# Reviewing a helical minibinder against a J domain-containing protein

The starting design is a 71-residue minibinder that lays two helices against its target, a J domain-containing protein.

Target sequence: MSKSLYDTLEVSESASQDDIKKSYRKLARKYHPDVNKQKEAEEKFKEINAAYEILSDPQKRAQYDQFGDSMFGGQNFHDFARSQGGAAGLDEILSQIFGGLGGFNSGFGGGFGGNFRGGFSGFSGGGFGGFSEDLDIQARLSIPFDLAILGGEHTVSLNGETIKFKIPAGISEGKSIRVRGKGHKGKGGNGDLLLKISVLPSEKYERDGDDLVCDFDVPLGVALFGGKVTVPTLHKEVTLKIPQNTKNAQKFRIKELGAKNLKSGQMGDLYLRANVILPSVDSLSAELVQKLKDELLDKDS

Starting design: MTEDERLYAFVKFLYRLTFASYEEYRREYEELKRMGASFKDKRREKYLVRRSEFYLRKLEDMMEDLERRMQ

The binder's first helix sets L7, F10, F13 and L17 against a largely hydrophobic surface that includes the target's M71, F72, L90 and F116. On its second helix, F54 and Y55 cover the target's S198–P201 stretch and nearby L94 and F98. Salt bridges flank them, from binder R43 to target E206 and D215, and from binder D61 and D65 to target R140.

All structures and outcomes here are computed predictions about the interface, not measurements. Replacements are always in the binder, and each design is compared with the running best.

## R43Y

With R43Y, affinity for the target will probably fall sharply. The arginine pairs with the target's E206 and D215, whereas the tyrosine design has no reliable pose. Removing a positive charge from between these acids is the likely cost, even though the target's R273 also lies close. The starting design remains the running best.

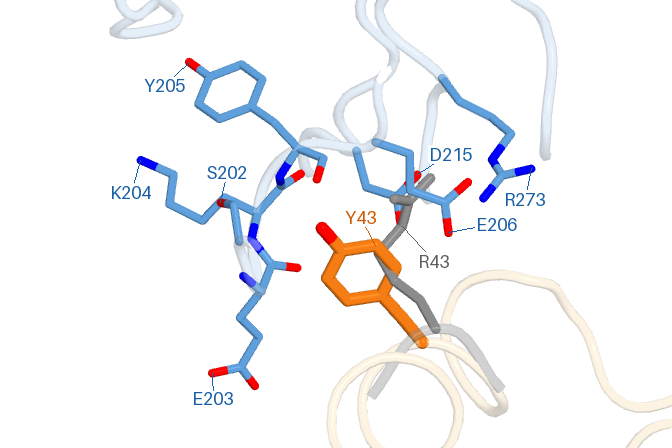
R43Y laid onto the earlier pose near target E206, D215 and R273, with the old side chain gray, the new one orange and target residues blue. Dashes in these pictures mark polar contacts in a single prediction; the description keeps to bonds found in a majority of the models.

## Y55L

Y55L is predicted to destabilize the complex. Tyrosine spans the target's L94, S95, F98 and L200, while leucine rests only against Q96. The binder shifts, gaining some first-helix contacts but losing others, along with its R51 salt bridge to target D91. Leucine seems too small to span this patch, and Y55 stays.

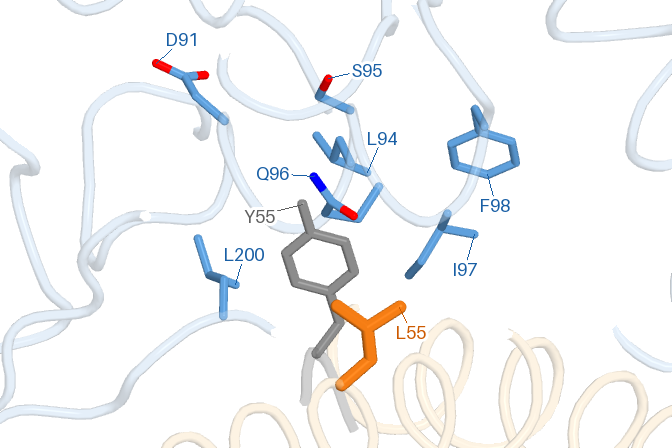
Y55L beside target L94, Q96, F98 and L200.

## F10R, F13Y, L17F and R50H

Together, these replacements greatly reduce predicted target engagement, and no dependable pose emerges. Binder F10 and F13 originally share the target's F72, L17 meets its K60 and L90, and R50 hydrogen-bonds to the backbone of its S202. Putting a charge among aromatic rings at position 10 is a plausible problem, but the effects cannot be separated. None is kept.

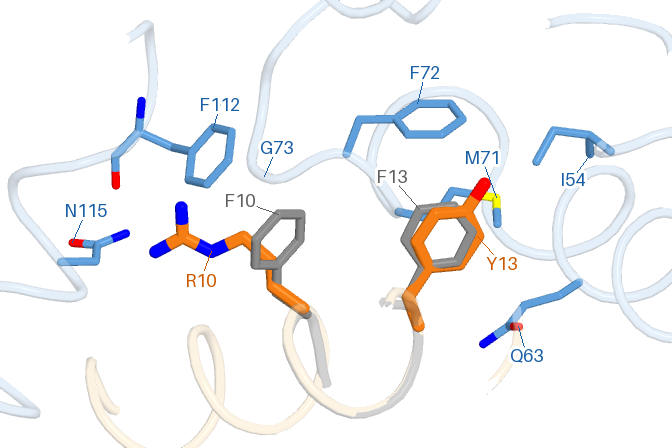
F10R and F13Y laid onto the earlier pose near target M71, F72 and F112.

## F13D, L17E, R50P and F54Q

With this set, modelled binding appears greatly diminished, again without a credible pose. Acids replace side chains that lie against the target's M71, F72 and L90. Glutamine removes the ring covering target S198–P201, and proline may disrupt the second helix. Any of these could contribute, and all are dropped.

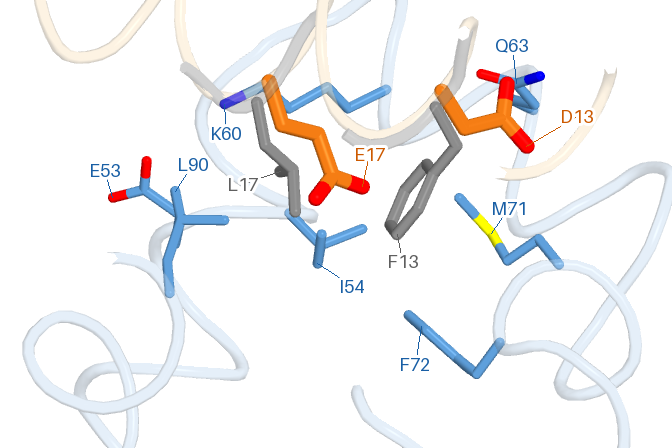
L17E and F13D laid onto the earlier pose near target K60, M71, F72 and L90.

## L7M

After L7M, affinity will probably stay about the same. Methionine keeps the contact with target F116 but loses F120. Elsewhere, binder R44 reaches target E203, while R50 loses its backbone hydrogen bond. A flexible hydrophobic side chain seems an adequate substitute, but the running best retains L7.

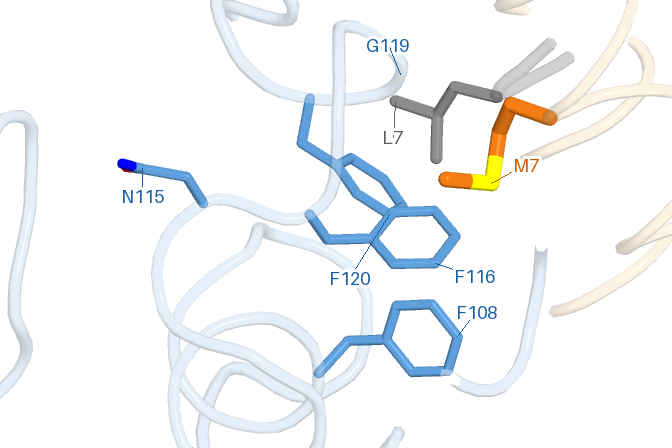
L7M near target F116 and F120.

## F10Y, R50N, R51L and R57Q

This combination is predicted to destabilize the complex severely, leaving its pose uncertain. It adds a hydroxyl to the ring lying against target F72, F112 and F116. It also removes the arginines that bond to target S202 and D91, along with R57, which has no steady contact. No single cause can be assigned, and the set is discarded.

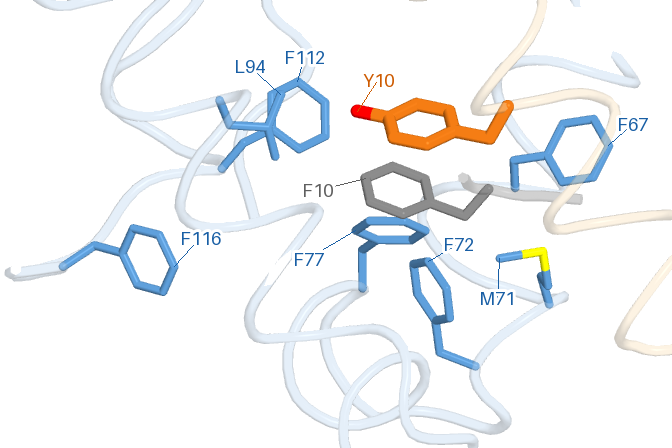
F10Y among target F72, F112 and F116.

## E3K, L7Y, R16Q and R43L

Predicted engagement for this group falls far below the running best, with no trustworthy pose. Binder E3 and R16 only graze the target beforehand, while L7 lies against its F116 and F120. Losing R43's salt bridges is a reasonable suspect given R43Y, though the other replacements may add to the damage. Nothing carries forward.

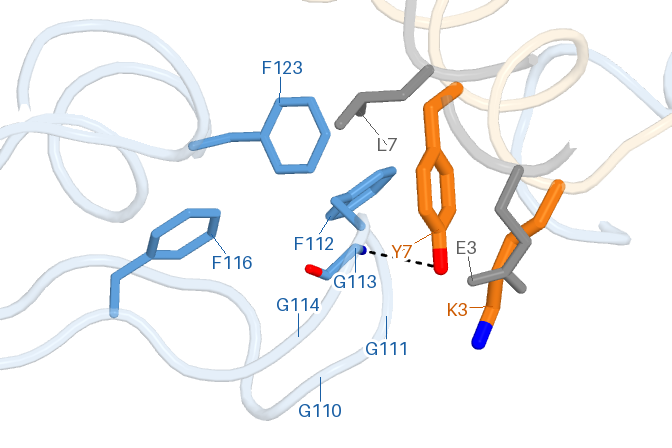
L7Y and E3K near target F112, F116 and F123.

## Y55N

With Y55N, predicted binding appears much weaker, and the binder cannot be placed with confidence. Asparagine is small and polar, a poor match for the target's L94, F98 and L200. Together with Y55L, this suggests that the position needs both bulk and hydrophobic surface. Tyrosine stays.

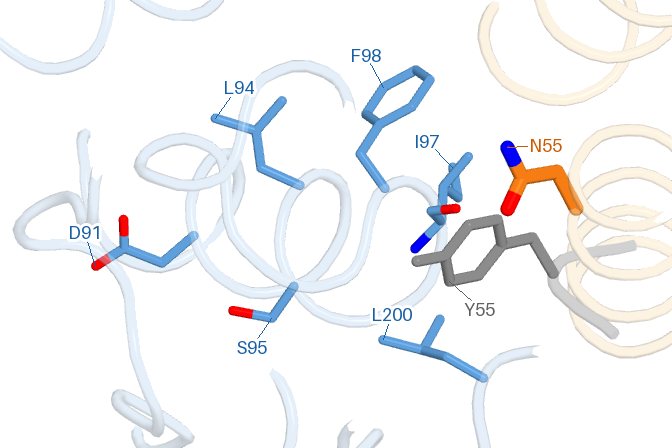
Y55N beside target L94, F98 and L200.

## A20I and D61E

With A20I and D61E, affinity will probably increase. Alanine has no steady contact, but isoleucine reaches the target's Q59 and K60. Glutamate preserves the salt bridge to target R140. The pose shifts, bringing binder L7 onto target Q84 and F10 onto F77 and A81, while the binder's L17 and T18 leave target L90 and L94. Added packing and a longer acid could each help. The pair becomes the running best.

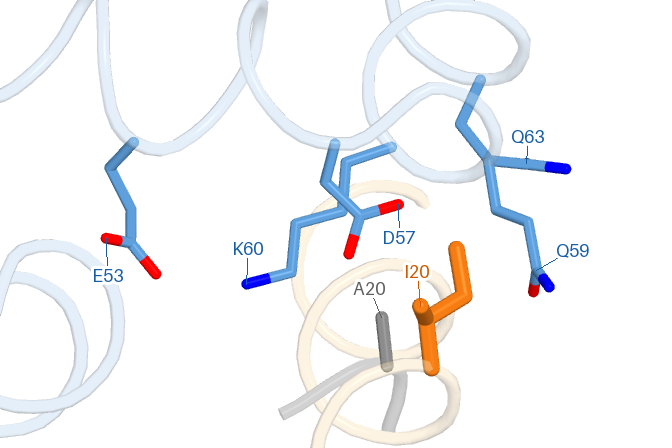
A20I near target Q59, K60 and Q63.

## K40H

K40H is predicted to stabilize the complex. In the running best, lysine forms a salt bridge with target D217. Histidine gives that up and rests against target N275, while binder L14 loses its contact with target I97. These contacts do not readily explain the gain. H40 carries forward.

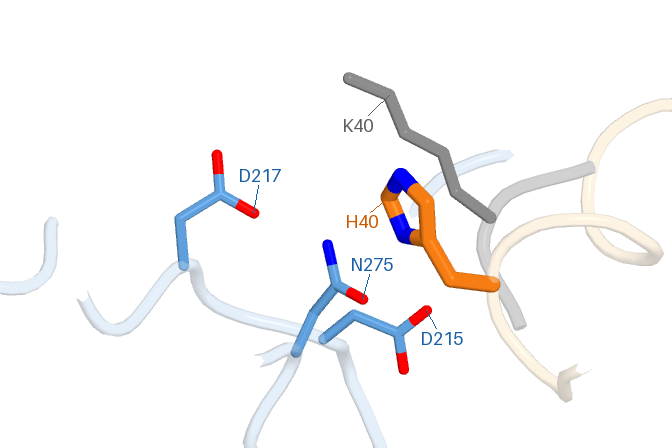
K40H near target D215, D217 and N275.

## F39R and E61P

These replacements lower predicted engagement sharply. Binder F39 lies across the target's D215, A249, R273 and N275, whereas arginine retains only R273, placing like charges together. Proline loses the salt bridge to target R140 and may distort the helix, since binder D65 also loses R140 and K58 loses its hydrogen bond to target S198. Both sites plausibly suffer, and neither replacement is kept.

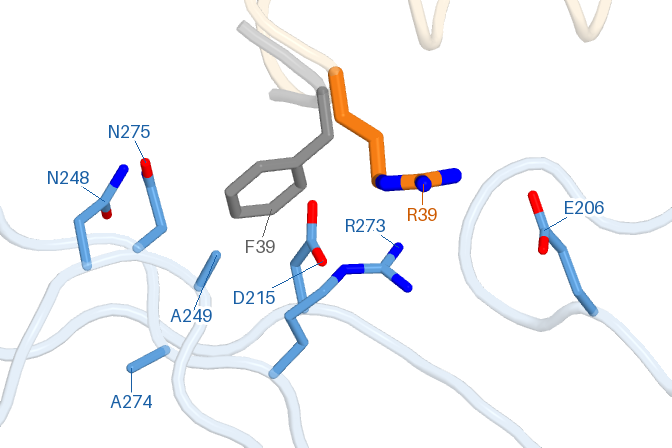
F39R near target D215, A249, R273 and N275.

## F13K and F54Y

With this pair, modelled binding appears diminished. Binder F13 by now nestles among the target's Q63, Y64, F67 and F77, but lysine merely brushes F80, and the pose shifts. Y54 retains the packing on target S198–P201 and hydrogen-bonds to S142. The lost packing at position 13 is the likelier cause, although it is not isolated. Both phenylalanines stay.

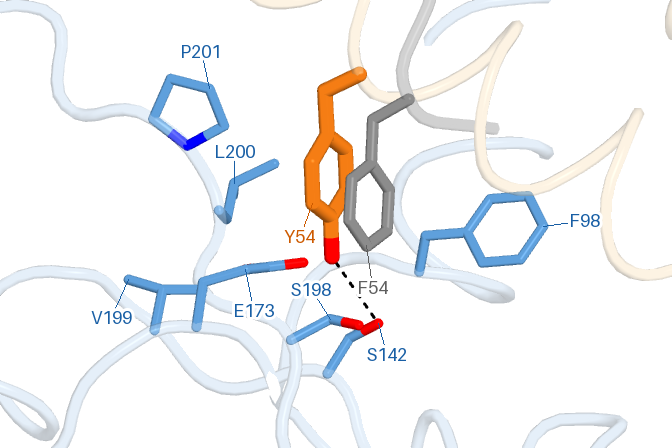
F54Y beside target S142 and S198–P201.

## R16A

After R16A, affinity will probably hold steady. Alanine still touches target Q63, suggesting that arginine's length and charge add little in this design. The running best keeps R16.

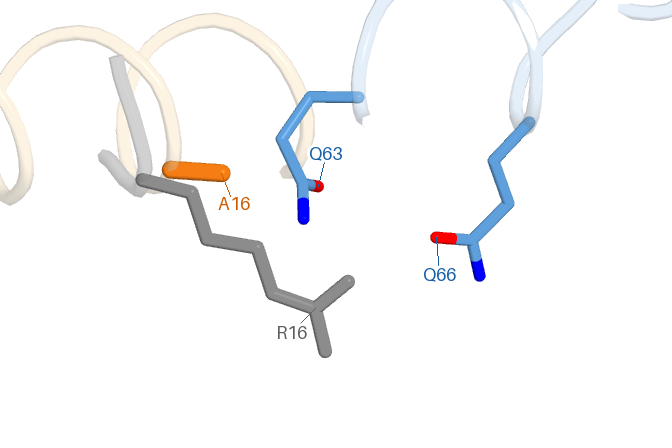
R16A near target Q63 and Q66.

## A9L, S21D, R51L and M62E

This set is predicted to stabilize the complex. Binder L9 and L51 turn glancing contacts into packing on target M71 and P201, respectively. D21 converts a hydrogen bond with target K60 into a salt bridge, despite the nearby acids E53 and D57. At position 62, methionine's contacts with target A88, L90 and I93 give way to glutamate's with F98 and G103, plus a salt bridge to R140.

Closer packing and charge pairing may both contribute, but no replacement earns the credit alone. R51L also appears in an earlier, unfavorable set, showing how little a group's result says about one member. All four join the running best.

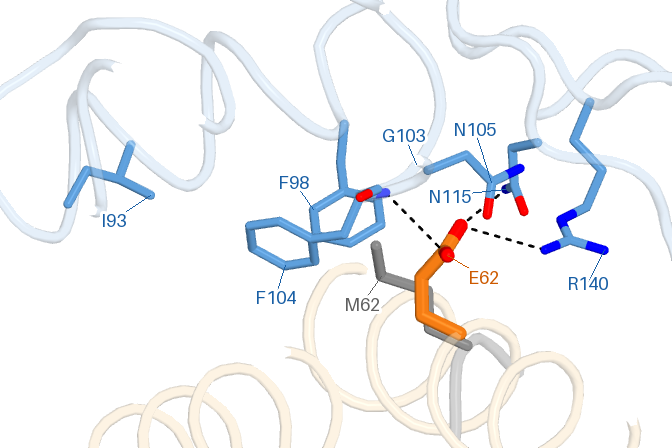
M62E near target I93, F98, G103 and R140.

## E24R and H40G

Predicted engagement with this pair is comparable to the running best. Arginine removes a like-charge encounter with target D57 but hardly touches it. Glycine gives up the hydrogen bonds that H40 now makes to target D215 and N275, while binder R57 gains a salt bridge to target E173. The effects may cancel, or histidine's particular contacts may matter little. Neither replacement is adopted.

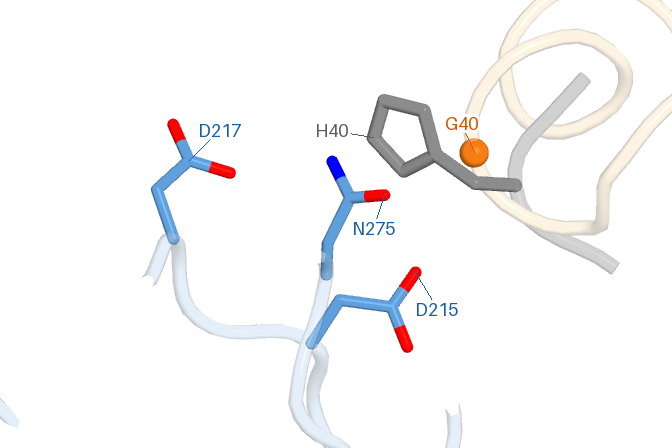
H40G near target D215, D217 and N275.

## The resulting design

The best design overall carries A9L, A20I, S21D, K40H, R51L, D61E and M62E. Its interface is modelled with confidence, and its predicted binding is far better than the starting design's.

Final sequence: MTEDERLYLFVKFLYRLTFIDYEEYRREYEELKRMGASFHDKRREKYLVRLSEFYLRKLEEEMEDLERRMQ

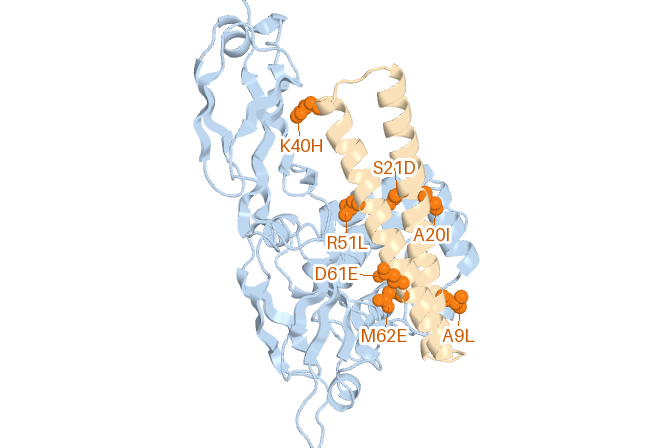
The whole final complex, with the target pale blue, the binder pale orange and side chains that differ from the start as orange spheres.

## What the target wants

The clearest predicted preferences are for arginine at binder position 43, between target E206 and D215, and a large aromatic at 55, against target L94, F98 and L200.

Grouped replacements give less direct support for the rest. The predictions favor phenylalanines at binder positions 10 and 13 against the target's aromatic patch around F67, F72 and F77, and hydrophobic side chains at 9, 17, 20 and 51. They also favor rings at 39, near target R273, and at 54, over target S198–P201. Acids suit 61, 62 and 65 around target R140, and 21 beside target K60. Histidine is preferred to lysine at 40, while position 7 tolerates methionine and 16 tolerates alanine.

The predictions argue against shrinking Y55, removing the charge of R43, putting charges at 10, 13, 17 or 39, or placing proline within the second helix.